Our target was the polysaccharide export protein N-terminal domain-containing protein from Rhodopirellula baltica.

Target sequence: MQPDDVLLVESSTDPDSINRRATVLADGVITLPAVGNMPVSGKSLPAVDQALTKAYQKSHANPGIQVYRADVSAPHDW

Starting antibody Fv, with VH and VL each numbered sequentially: VH: EVQLVQSGPELKKPGASVKVSCKASGYTREDSYVNWVRQAPGQGLEWMGWIDVGDGTPTYADDFKGRFVFSLDTSVSTAYLQISSLKAEDTAVYYCERVSTNVNWGQGTLVTVSS VL: DIQVTQSPSSLSASVGDRVTITCITSTDSEGFINWYQQKPGKVPKLLISGHSNLLPGVPSRFSGSGSGTDFTLTISSLQPEDVATYYCLQFWQHSQTFGQGTKVEIK

This is the structural model for those sequences.
């Protein structure tokens, strides 16, 4: 992941609280509800997924996290 | 481009309080955050914590839990740092740094605490 | 305890010299390092994010490298305008830690 990339963070168990479109900021982090700032620059999508799953497990026993890279030319409804 | 303008220098006595403002000109994004960083005279940078612009949740470094409070007033695009029970060791320049798809620094606010 | 140690604390070099600043972190995870420049009397400026990514407008003589706990900022050919104090910043969990800084001067 690199600055300006857009990630889609989805939860199968609590989408209303967790689902977020997150832009990788200039310093290499994304901002997410409840977990705050997460460093993602230079990490693969699986590594980001694993880190986010671990972070959300502090408040969700099974957060059901999936992470996608958004196509910056195509809108996403959420 | 976003510019950050901080409030002017402060001269305070020990035990007083101070509130430093950091106003963003131009559009600010929800997916951004503001760091507070201080620099005592002749010393290095010290990260104090951040506040999430999207939900206003502050996070404080361990040494800054207590007397330091971060807040936002999104209606005027302004972040605040409040320091209570000022000590001489709080004498420093205080910077706000807004991180979005760009990084912007305020010009710094000198807070001097002396008897 | 999270510790971020820069070396050297200061250095003096000639214009055109290759300058290397190291940053050693105490974290066990794959934390990443950002590099900041603060010229005398100026506000800090982010140079490099994610240990190796140059921000727009940063001269190509600056580069970052490293992994694990050992990270390096390199200036391939020191210029007079590079006189500054350089800081590494480690992101870990929900916290950040600056190194103590490295003051770079021209002989």
């Amino acid at each position: 992941m690199q600055p300006d990339d857009v990630l889609l963070v989805e939860s199968s168990t609590d989408p209303d609280s967790i689902n977020r479109r997150a832009t990788v900021l200039a310093d290499g982090v994304i901002t997410l509800p409840a977990v705050g700032n997460m460093p993602v620059s230079g990490k693969s999508l699986p590594a980001v997924d694993q880190a986010l799953t671990k972070a959300y497990q502090k408040s969700h026993a099974n957060p059901g996290i999936q992470v996608y890279r958004a196509d910056v030319s195509a809108p996403h409804d959420w | 481009e976003v510019q950050l303008v901080q409030s002017g220098p402060e001269l305070k006595k020990p035990g007083a309080s101070v509130k430093v403002s950091c106003k963003a000109s131009g559009y600010t994004r929800e997916d951004s955050y503001v760091n507070w960083v201080r620099q005592a005279p002749g010393q290095g940078l010290e990260w104090m914590g951040w506040i999430d612009v999207g939900d206003g949740t502050p996070t404080y470094a361990d040494d800054f839990k207590g007397r330091f409070v971060f807040s936002l007033d999104t209606s005027v695009s302004t972040a605040y740092l409040q320091i209570s029970s000022l000590k001489a060791e709080d004498t420093a320049v205080y910077y706000c740094e807004r991180v979005s798809t760009n990084v912007n620094w305020g010009q710094g606010t000198l807070v001097t605490v002396s008897s | 305890d999270i510790q971020v140690t820069q070396s050297p604390s200061s250095l003096s070099a000639s214009v055109g010299d290759r300058v290397t600043i190291t940053c050693i972190t105490s974290t066990d995870s794959e934390g990443f390092i950002n590099w900041y420049q603060q010229k005398p009397g100026k506000v800090p400026k982010l140079l490099i994010s994610g240990h190796s990514n140059l921000l727009p407008g940063v001269p190509s003589r600056f580069s970052g490298s490293g992994s694990g706990t050992d990270f390096t900022l390199t200036i391939s050919s020191l210029q007079p305008e590079d006189v500054a104090t350089y800081y590494c910043l480690q992101f870990w969990q929900h916290s950040q830690t600056f190194g103590q800084g490295t003051k770079v001067e021209i002989k």

Nobody measured binding here; every structure and outcome is a computed prediction.

## Trial 1: CDR-H3 and CDR-L3

We began with VH p.Ser100Asp, VH p.Val103Thr and VL p.Phe91Leu, and the variant's predicted binding paralleled that of the starting design. VH position 100 hydrogen-bonded to target Ala26 backbone to backbone, which either side chain allowed, and VH position 103 only grazed that alanine. In VL, the smaller Leu91 kept target Val29 but lost Pro39, while Gln93 picked up target Val35 and Met38, perhaps compensating. The starting design stayed.

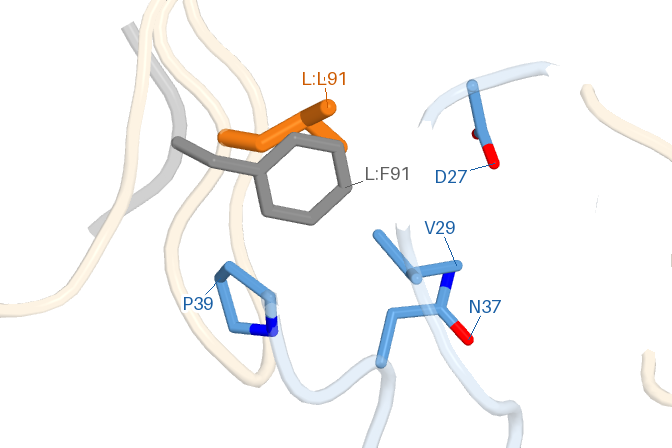
VL p.Phe91Leu, with the old side chain gray, the new one orange, and target Asp27, Val29, Asn37 and Pro39 blue. These views use one predicted model apiece and draw its polar contacts as dashes; only those that persist from model to model count as bonds in the text.

## Trial 2: VH position 31

According to the prediction, VH p.Asp31Glu made the binder better at holding the target. In CDR-H1, aspartate had merely brushed target Thr23, Leu25 and Thr31. Glutamate lay against Ala22 and Thr23 on a target strand and hydrogen-bonded to the backbone and side chain of Thr23. VH Asp52 also gained a hydrogen bond to target Thr31. Notice that the charge was unchanged, so the extra methylene probably supplied the necessary reach. This replacement was carried forward.

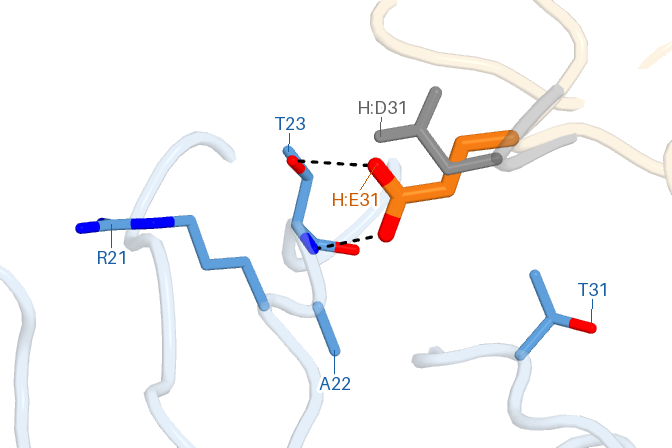
VH p.Asp31Glu beside target Arg21, Ala22, Thr23 and Thr31.

## Trial 3: VL position 32

Relative to the best design so far, VL p.Phe32Tyr weakened the predicted association with the target. This CDR-L1 phenylalanine had covered target Gly28, Val29, Pro39 and Ser41. Tyrosine kept only Pro39, and the bond from VH Asp52 to target Thr31 disappeared. The added hydroxyl may have suited this largely nonpolar patch poorly. Phenylalanine stayed.

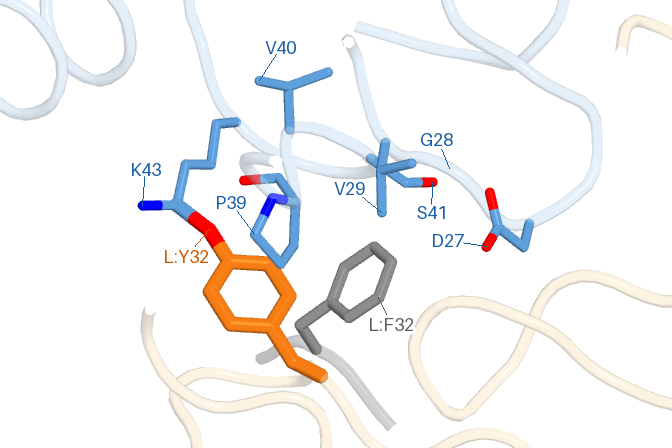
VL p.Phe32Tyr near target Gly28, Val29, Pro39 and Ser41.

## Trial 4: CDR-H1, CDR-H3 and CDR-L1

With VH p.Ser32Phe, VH p.Ser100Thr and VL p.Phe32Leu, modelled binding fell far short of the best design so far. The variant could not be placed reliably, so we had no new contacts to read. VH Ser32 had sat just within reach of target Leu25 and Thr31, where a bulky ring might crowd the interface, but no replacement could be singled out. None was kept.

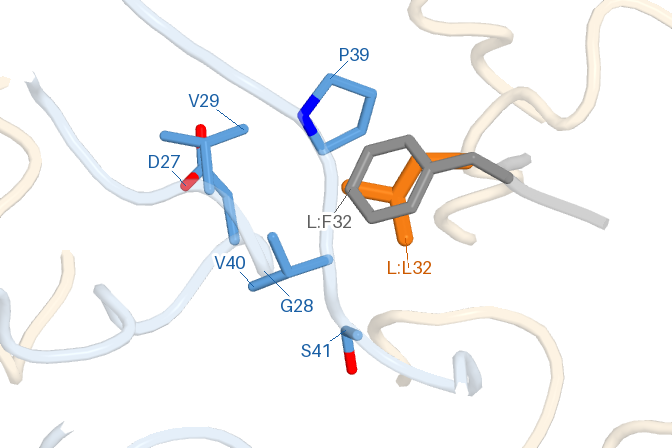
VL p.Phe32Leu with target Gly28, Val29, Pro39 and Ser41.

## Trial 5: VL position 32

On its own, VL p.Phe32Leu was predicted to leave the binder no better or worse at holding the target. Leucine retained only target Pro39, and hydrogen bonds from VH Asp52 to target Thr31 and VL Asn53 to target Ser41 were lost. In exchange, VH Tyr33 settled against target Asp27, and VL Ser49 bonded to the backbone of target Ala26.

Recall that tyrosine shed the same packing and fared worse, which suggests its polarity or size mattered. The result also pointed toward the VH replacements as the trouble in trial 4. Leucine was not adopted.

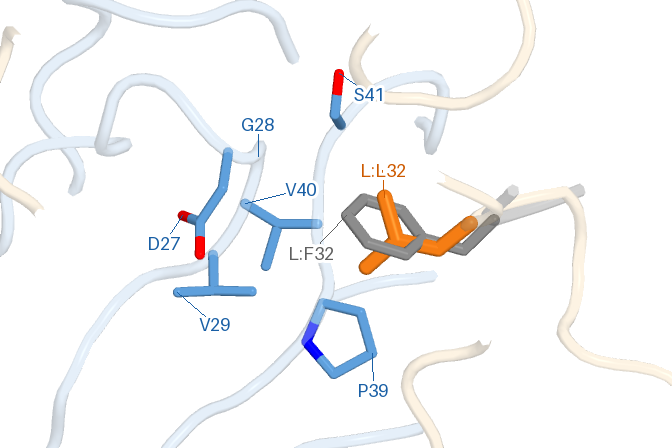
VL p.Phe32Leu beside target Asp27, Gly28, Val29 and Pro39.

## Trial 6: CDR-H1, CDR-H3 and CDR-L1

Together, VH p.Ser32Ala, VH p.Val99Ile and VL p.Glu30Asp strengthened the computed association relative to the best design so far. VH Ala32, like serine, hardly met the target. VH Ile99 rested on target Leu25 and Asp27 as valine had, possibly filling the space more fully. VL Asp30 preserved the salt bridge to target Lys43 and added packing against it. We could not divide the credit, and all three went forward.

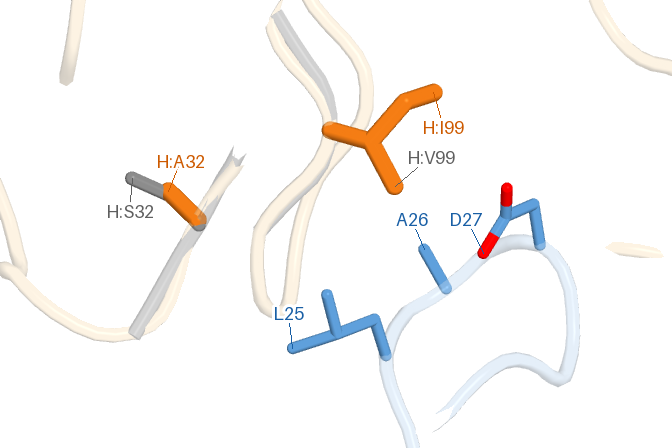
VH p.Val99Ile and VH p.Ser32Ala with target Leu25, Ala26 and Asp27.

## Trial 7: CDR-H3 and CDR-L3

The variant with VH p.Ile99Thr, VH p.Val103Lys and VL p.Phe91Leu greatly underperformed the best design so far in predicted binding, and was dropped. No dependable arrangement of the complex emerged. VL Leu91 had been tolerated in trial 1, so suspicion fell on VH: threonine brought a hydroxyl where isoleucine had met target Leu25, and lysine brought a charge near target Ala26.

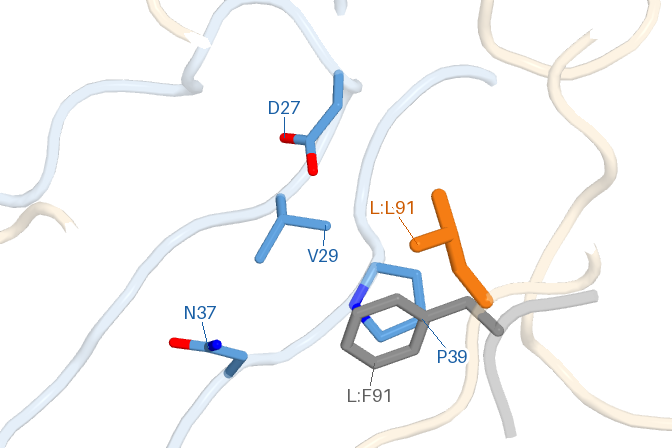
VL p.Phe91Leu, laid onto the earlier design's pose, with target Val29, Asn37 and Pro39.

## Trial 8: CDR-H1, CDR-H3 and CDR-L1

The prediction had VH p.Glu30Thr, VH p.Ile99Val and VL p.Phe32His making the binder worse at holding the target. VH position 30 had no lasting contact either way, and VH Val99 kept target Leu25 and Asp27. VL His32 hydrogen-bonded to the backbone of target Asp27 but gave up Val29 and Ser41. Elsewhere, VH Tyr33 gained target Val29 and VH Asp52 lost target Thr31. A polar ring may again have been unwelcome, though it was not tested alone. Nothing was retained.

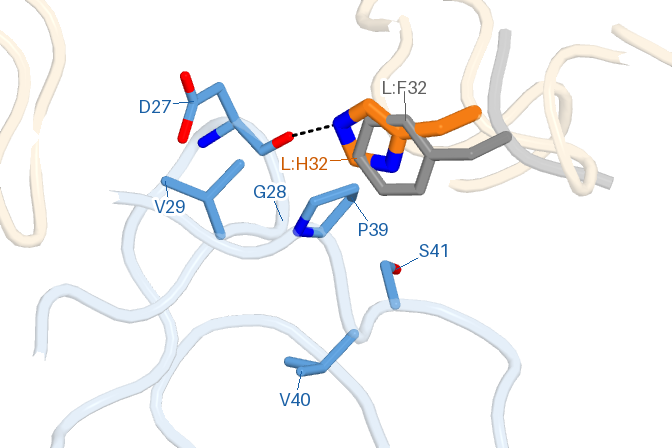
VL p.Phe32His near target Asp27, Gly28, Val29 and Pro39.

## Trial 9: CDR-L2 and CDR-L3

Compared with the best design so far, VL p.Ser52Thr, VL p.Asn53Arg and VL p.Phe91Trp weakened the modelled association and were set aside. VL position 52 made no consistent contact. VL Arg53 leaned on target Pro3, where asparagine had skimmed Gln2 and Pro3, and VL Trp91 covered target Val29, Asn37 and Pro39 just as phenylalanine had. These contacts did not explain the decline.

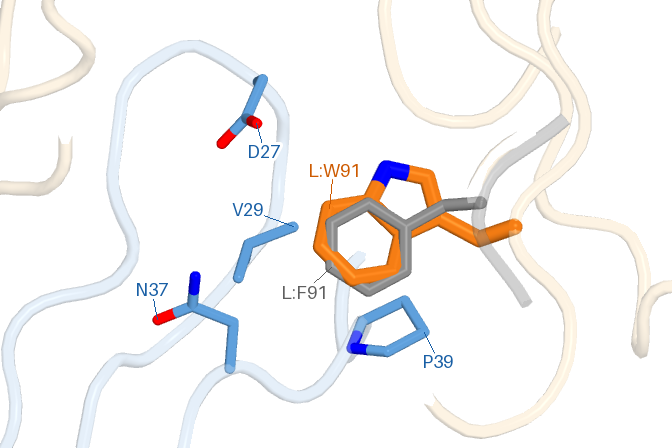
VL p.Phe91Trp with target Asp27, Val29, Asn37 and Pro39.

## Trial 10: VL position 53

With VL p.Asn53Arg alone, predicted binding also trailed the best design so far. Arginine again reached target Pro3, while VH Asp52 lost its bond to target Thr31. A long, charged side chain here may have nudged the whole binder, and could have accounted for trial 9. Asparagine stayed.

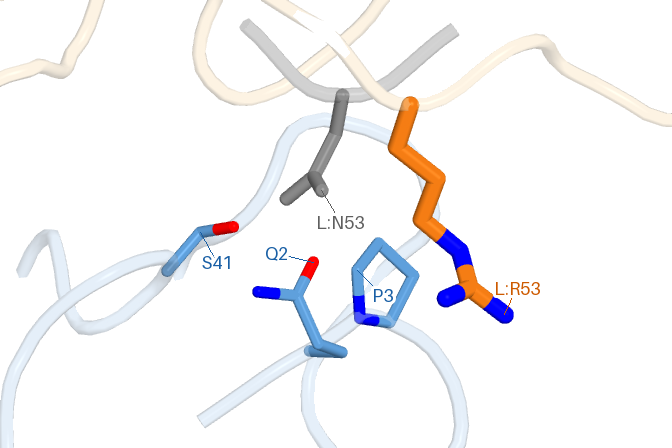
VL p.Asn53Arg beside target Gln2, Pro3 and Ser41.

## Trial 11: VH position 99

According to the prediction, VH p.Ile99His made the binder far worse at holding the target. Isoleucine had pressed against target Leu25 and Asp27; with histidine, the binder's placement became uncertain. A flat, polar ring presumably could not fit where a branched hydrocarbon had, and isoleucine remained.

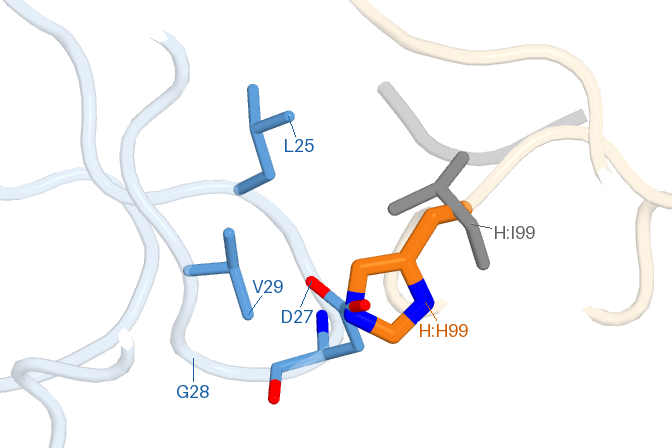
VH p.Ile99His, laid onto the earlier design's pose, with target Leu25, Asp27, Gly28 and Val29.

## Trial 12: CDR-H3 and CDR-L1

Relative to the best design so far, VH p.Ile99Asn, VH p.Thr101Val and VL p.Phe32Tyr sharply weakened the predicted association, leaving no trustworthy geometry. VH Thr101 had made only glancing contact around target Leu25. Tyrosine had already hurt on its own, and a polar amide at VH position 99 plausibly added to the damage. All three were discarded.

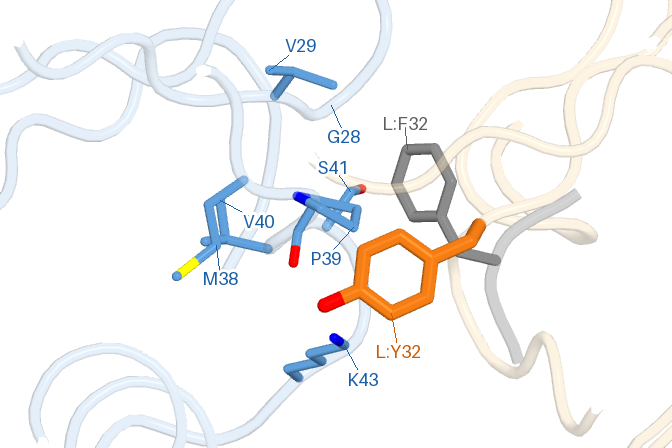
VL p.Phe32Tyr, overlaid on the earlier design's pose, with target Gly28, Val29, Pro39 and Ser41.

## Trial 13: CDR-H2 and CDR-L3

The variant with VH p.Asp52Asn, VH p.Thr57Glu and VL p.Phe91Trp outperformed the best design so far in computed binding. VH position 52 switched its hydrogen bond from target Thr31 to Asn37, while VH position 57 still had no stable contact. VL Trp91 kept target Val29, Asn37 and Pro39, and VL Asp30 lost its packing on target Lys43.

Look at target Asn37, which now had an amide partner and a broader ring against it. That pairing may have helped, although neither replacement was isolated. All three were carried forward.

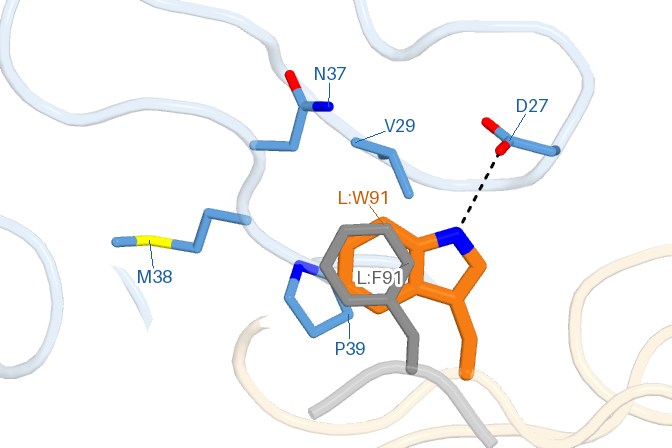
VL p.Phe91Trp near target Val29, Asn37, Met38 and Pro39.

## Trial 14: The VH loops

VH p.Glu31Asp, VH p.Asp55Thr and VH p.Ile99Val were predicted to make the binder much worse at holding the target, and were not kept. VH Asp31 still hydrogen-bonded to target Thr23 but no longer packed against it or Ala22. VH Thr55 moved onto target Pro33, and VH Val99 kept isoleucine's partners. VH Asn52 switched from target Asn37 to Thr31, and VL Phe32 lost target Ser41, although VL gained hydrogen bonds to target Lys43 and Val35. Shortening VH residues 31 and 99 probably loosened the fit more than new bonds could repair.

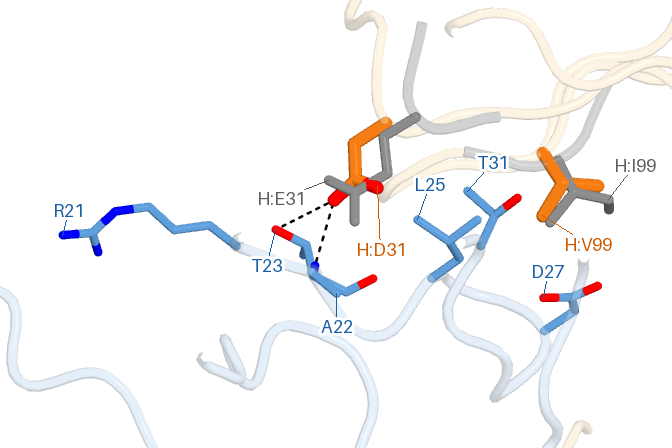
VH p.Glu31Asp and VH p.Ile99Val with target Ala22, Thr23, Leu25 and Asp27.

## Trial 15: VH position 99

Tried on the updated best design so far, VH p.Ile99His again greatly weakened the modelled association. Where isoleucine had sat on target Leu25 and Asp27, histidine gave no reliable structure to inspect. The replacements from trial 13 apparently could not offset a poor fit here, so isoleucine stayed.

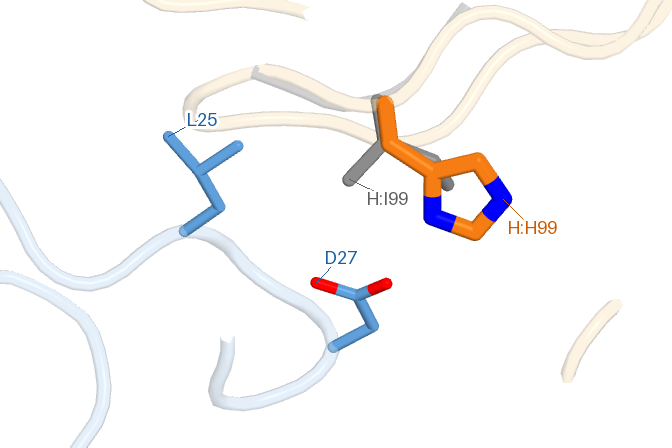
VH p.Ile99His beside target Leu25 and Asp27.

## Trial 16: VH loops and VL framework

With VH p.Tyr33Asn, VH p.Ile99Arg and VL p.Ser49Phe, predicted binding fell far below the best design so far, and the complex was too uncertain to interpret. The original residues had all touched target Asp27. VH Tyr33 had hydrogen-bonded to it while lying across target Leu25, Val29 and Asn37. Removing that ring and enlarging the other side chains likely disrupted the aspartate's surroundings, even with arginine offering an opposite charge. The variant was dropped.

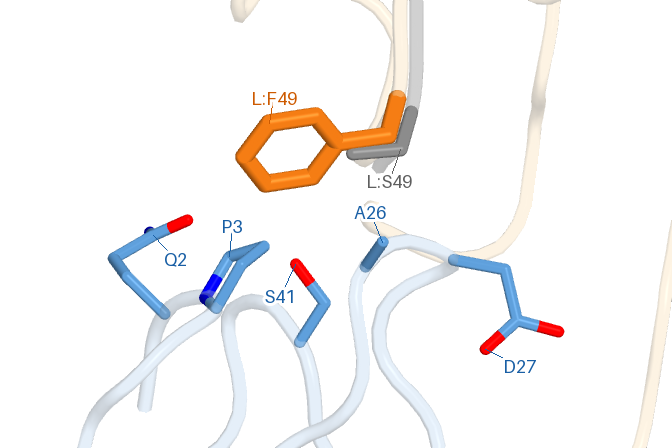
VL p.Ser49Phe, laid onto the earlier design's pose, with target Gln2, Pro3, Ala26 and Asp27.

## Trial 17: The VL loops

In the prediction, VL p.Phe32Leu, VL p.Asn53Lys and VL p.Trp91Tyr left the binder far worse at holding the target. VL Leu32 kept only target Pro39, and VL Lys53 lost asparagine's hydrogen bond to target Gln2. VL Tyr91 retained target Val29 but traded Asn37 and Pro39 for packing and a backbone bond at Asp27. Leucine had been tolerated alone, so thinning several neighbouring contacts at once may have been the problem. None went forward.

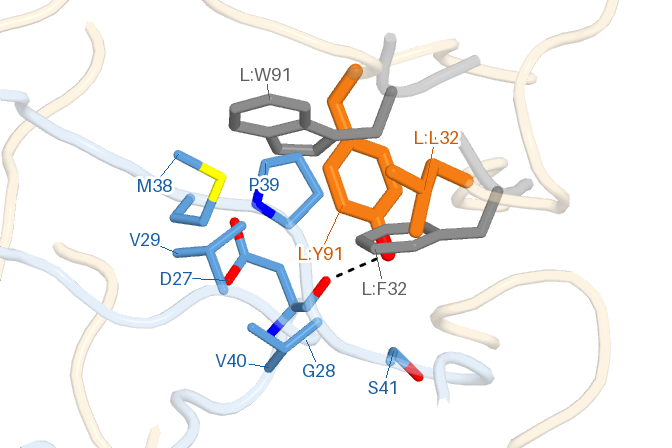
VL p.Trp91Tyr and VL p.Phe32Leu with target Asp27, Gly28, Val29 and Pro39.

## Trial 18: VL position 49

Relative to the best design so far, VL p.Ser49Asp severely weakened the predicted association and was rejected. This framework serine had hydrogen-bonded to the backbone of target Ala26 and nestled against Asp27. The variant had no convincing placement, but repulsion between neighbouring carboxylates is a reasonable inference.

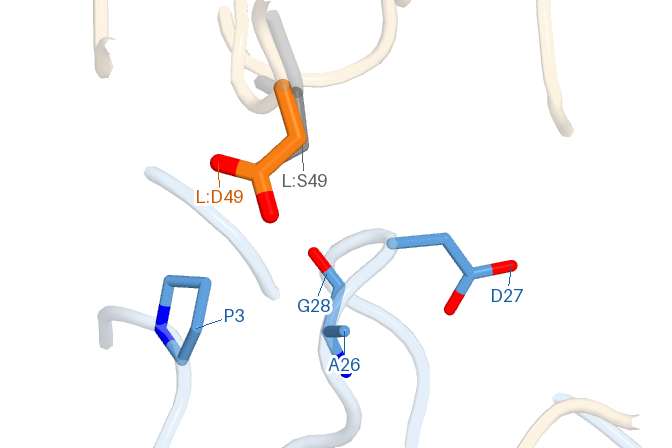
VL p.Ser49Asp, overlaid on the earlier design's pose, with target Pro3, Ala26, Asp27 and Gly28.

## What this target wants

The best design overall came from trial 13, with a confidently modelled interface and far better predicted binding than the start. It carried p.Asp31Glu, p.Ser32Ala, p.Asp52Asn, p.Thr57Glu and p.Val99Ile in VH, and p.Glu30Asp and p.Phe91Trp in VL.

Final sequence: VH: EVQLVQSGPELKKPGASVKVSCKASGYTREEAYVNWVRQAPGQGLEWMGWINVGDGEPTYADDFKGRFVFSLDTSVSTAYLQISSLKAEDTAVYYCERISTNVNWGQGTLVTVSS VL: DIQVTQSPSSLSASVGDRVTITCITSTDSDGFINWYQQKPGKVPKLLISGHSNLLPGVPSRFSGSGSGTDFTLTISSLQPEDVATYYCLQWWQHSQTFGQGTKVEIK

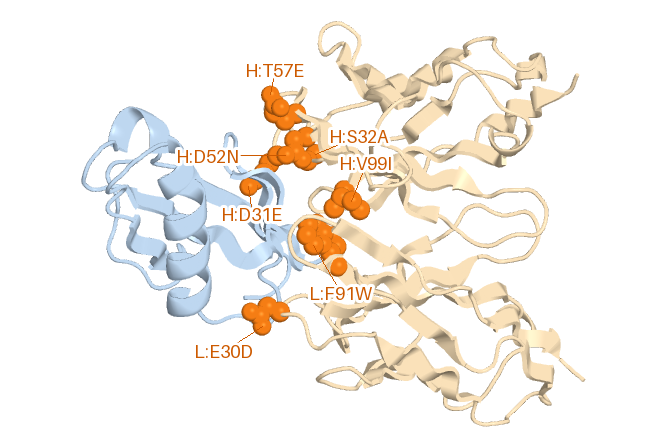
The whole final complex, with the target pale blue, the binder pale orange and side chains that differ from the start as orange spheres.

So what should you take away? The predictions favored a close fit around target Leu25, Ala26 and Asp27. That meant a branched hydrocarbon at VH position 99, isoleucine in the best design, and a small, neutral serine at VL position 49. VH Tyr33, VL Leu46 and the backbone of VH Ser100 completed that core, though none was tested alone.

Over target Val29, Asn37 and Pro39, the favored design used broad, largely nonpolar rings: VL Phe32 and Trp91, with VH Trp50. Neutral amides at VH Asn52 and VL Asn53 bonded to target Asn37 and Gln2, respectively. The clearest single gain was VH Glu31, long enough both to pack and to hydrogen-bond at target Thr23.

The predictions argued against histidine, and probably other polar residues, at VH position 99, and in VL against aspartate at 49, polar rings at 32 and long cations at 53. They generally favored preserving the packing over trading it for a new hydrogen bond.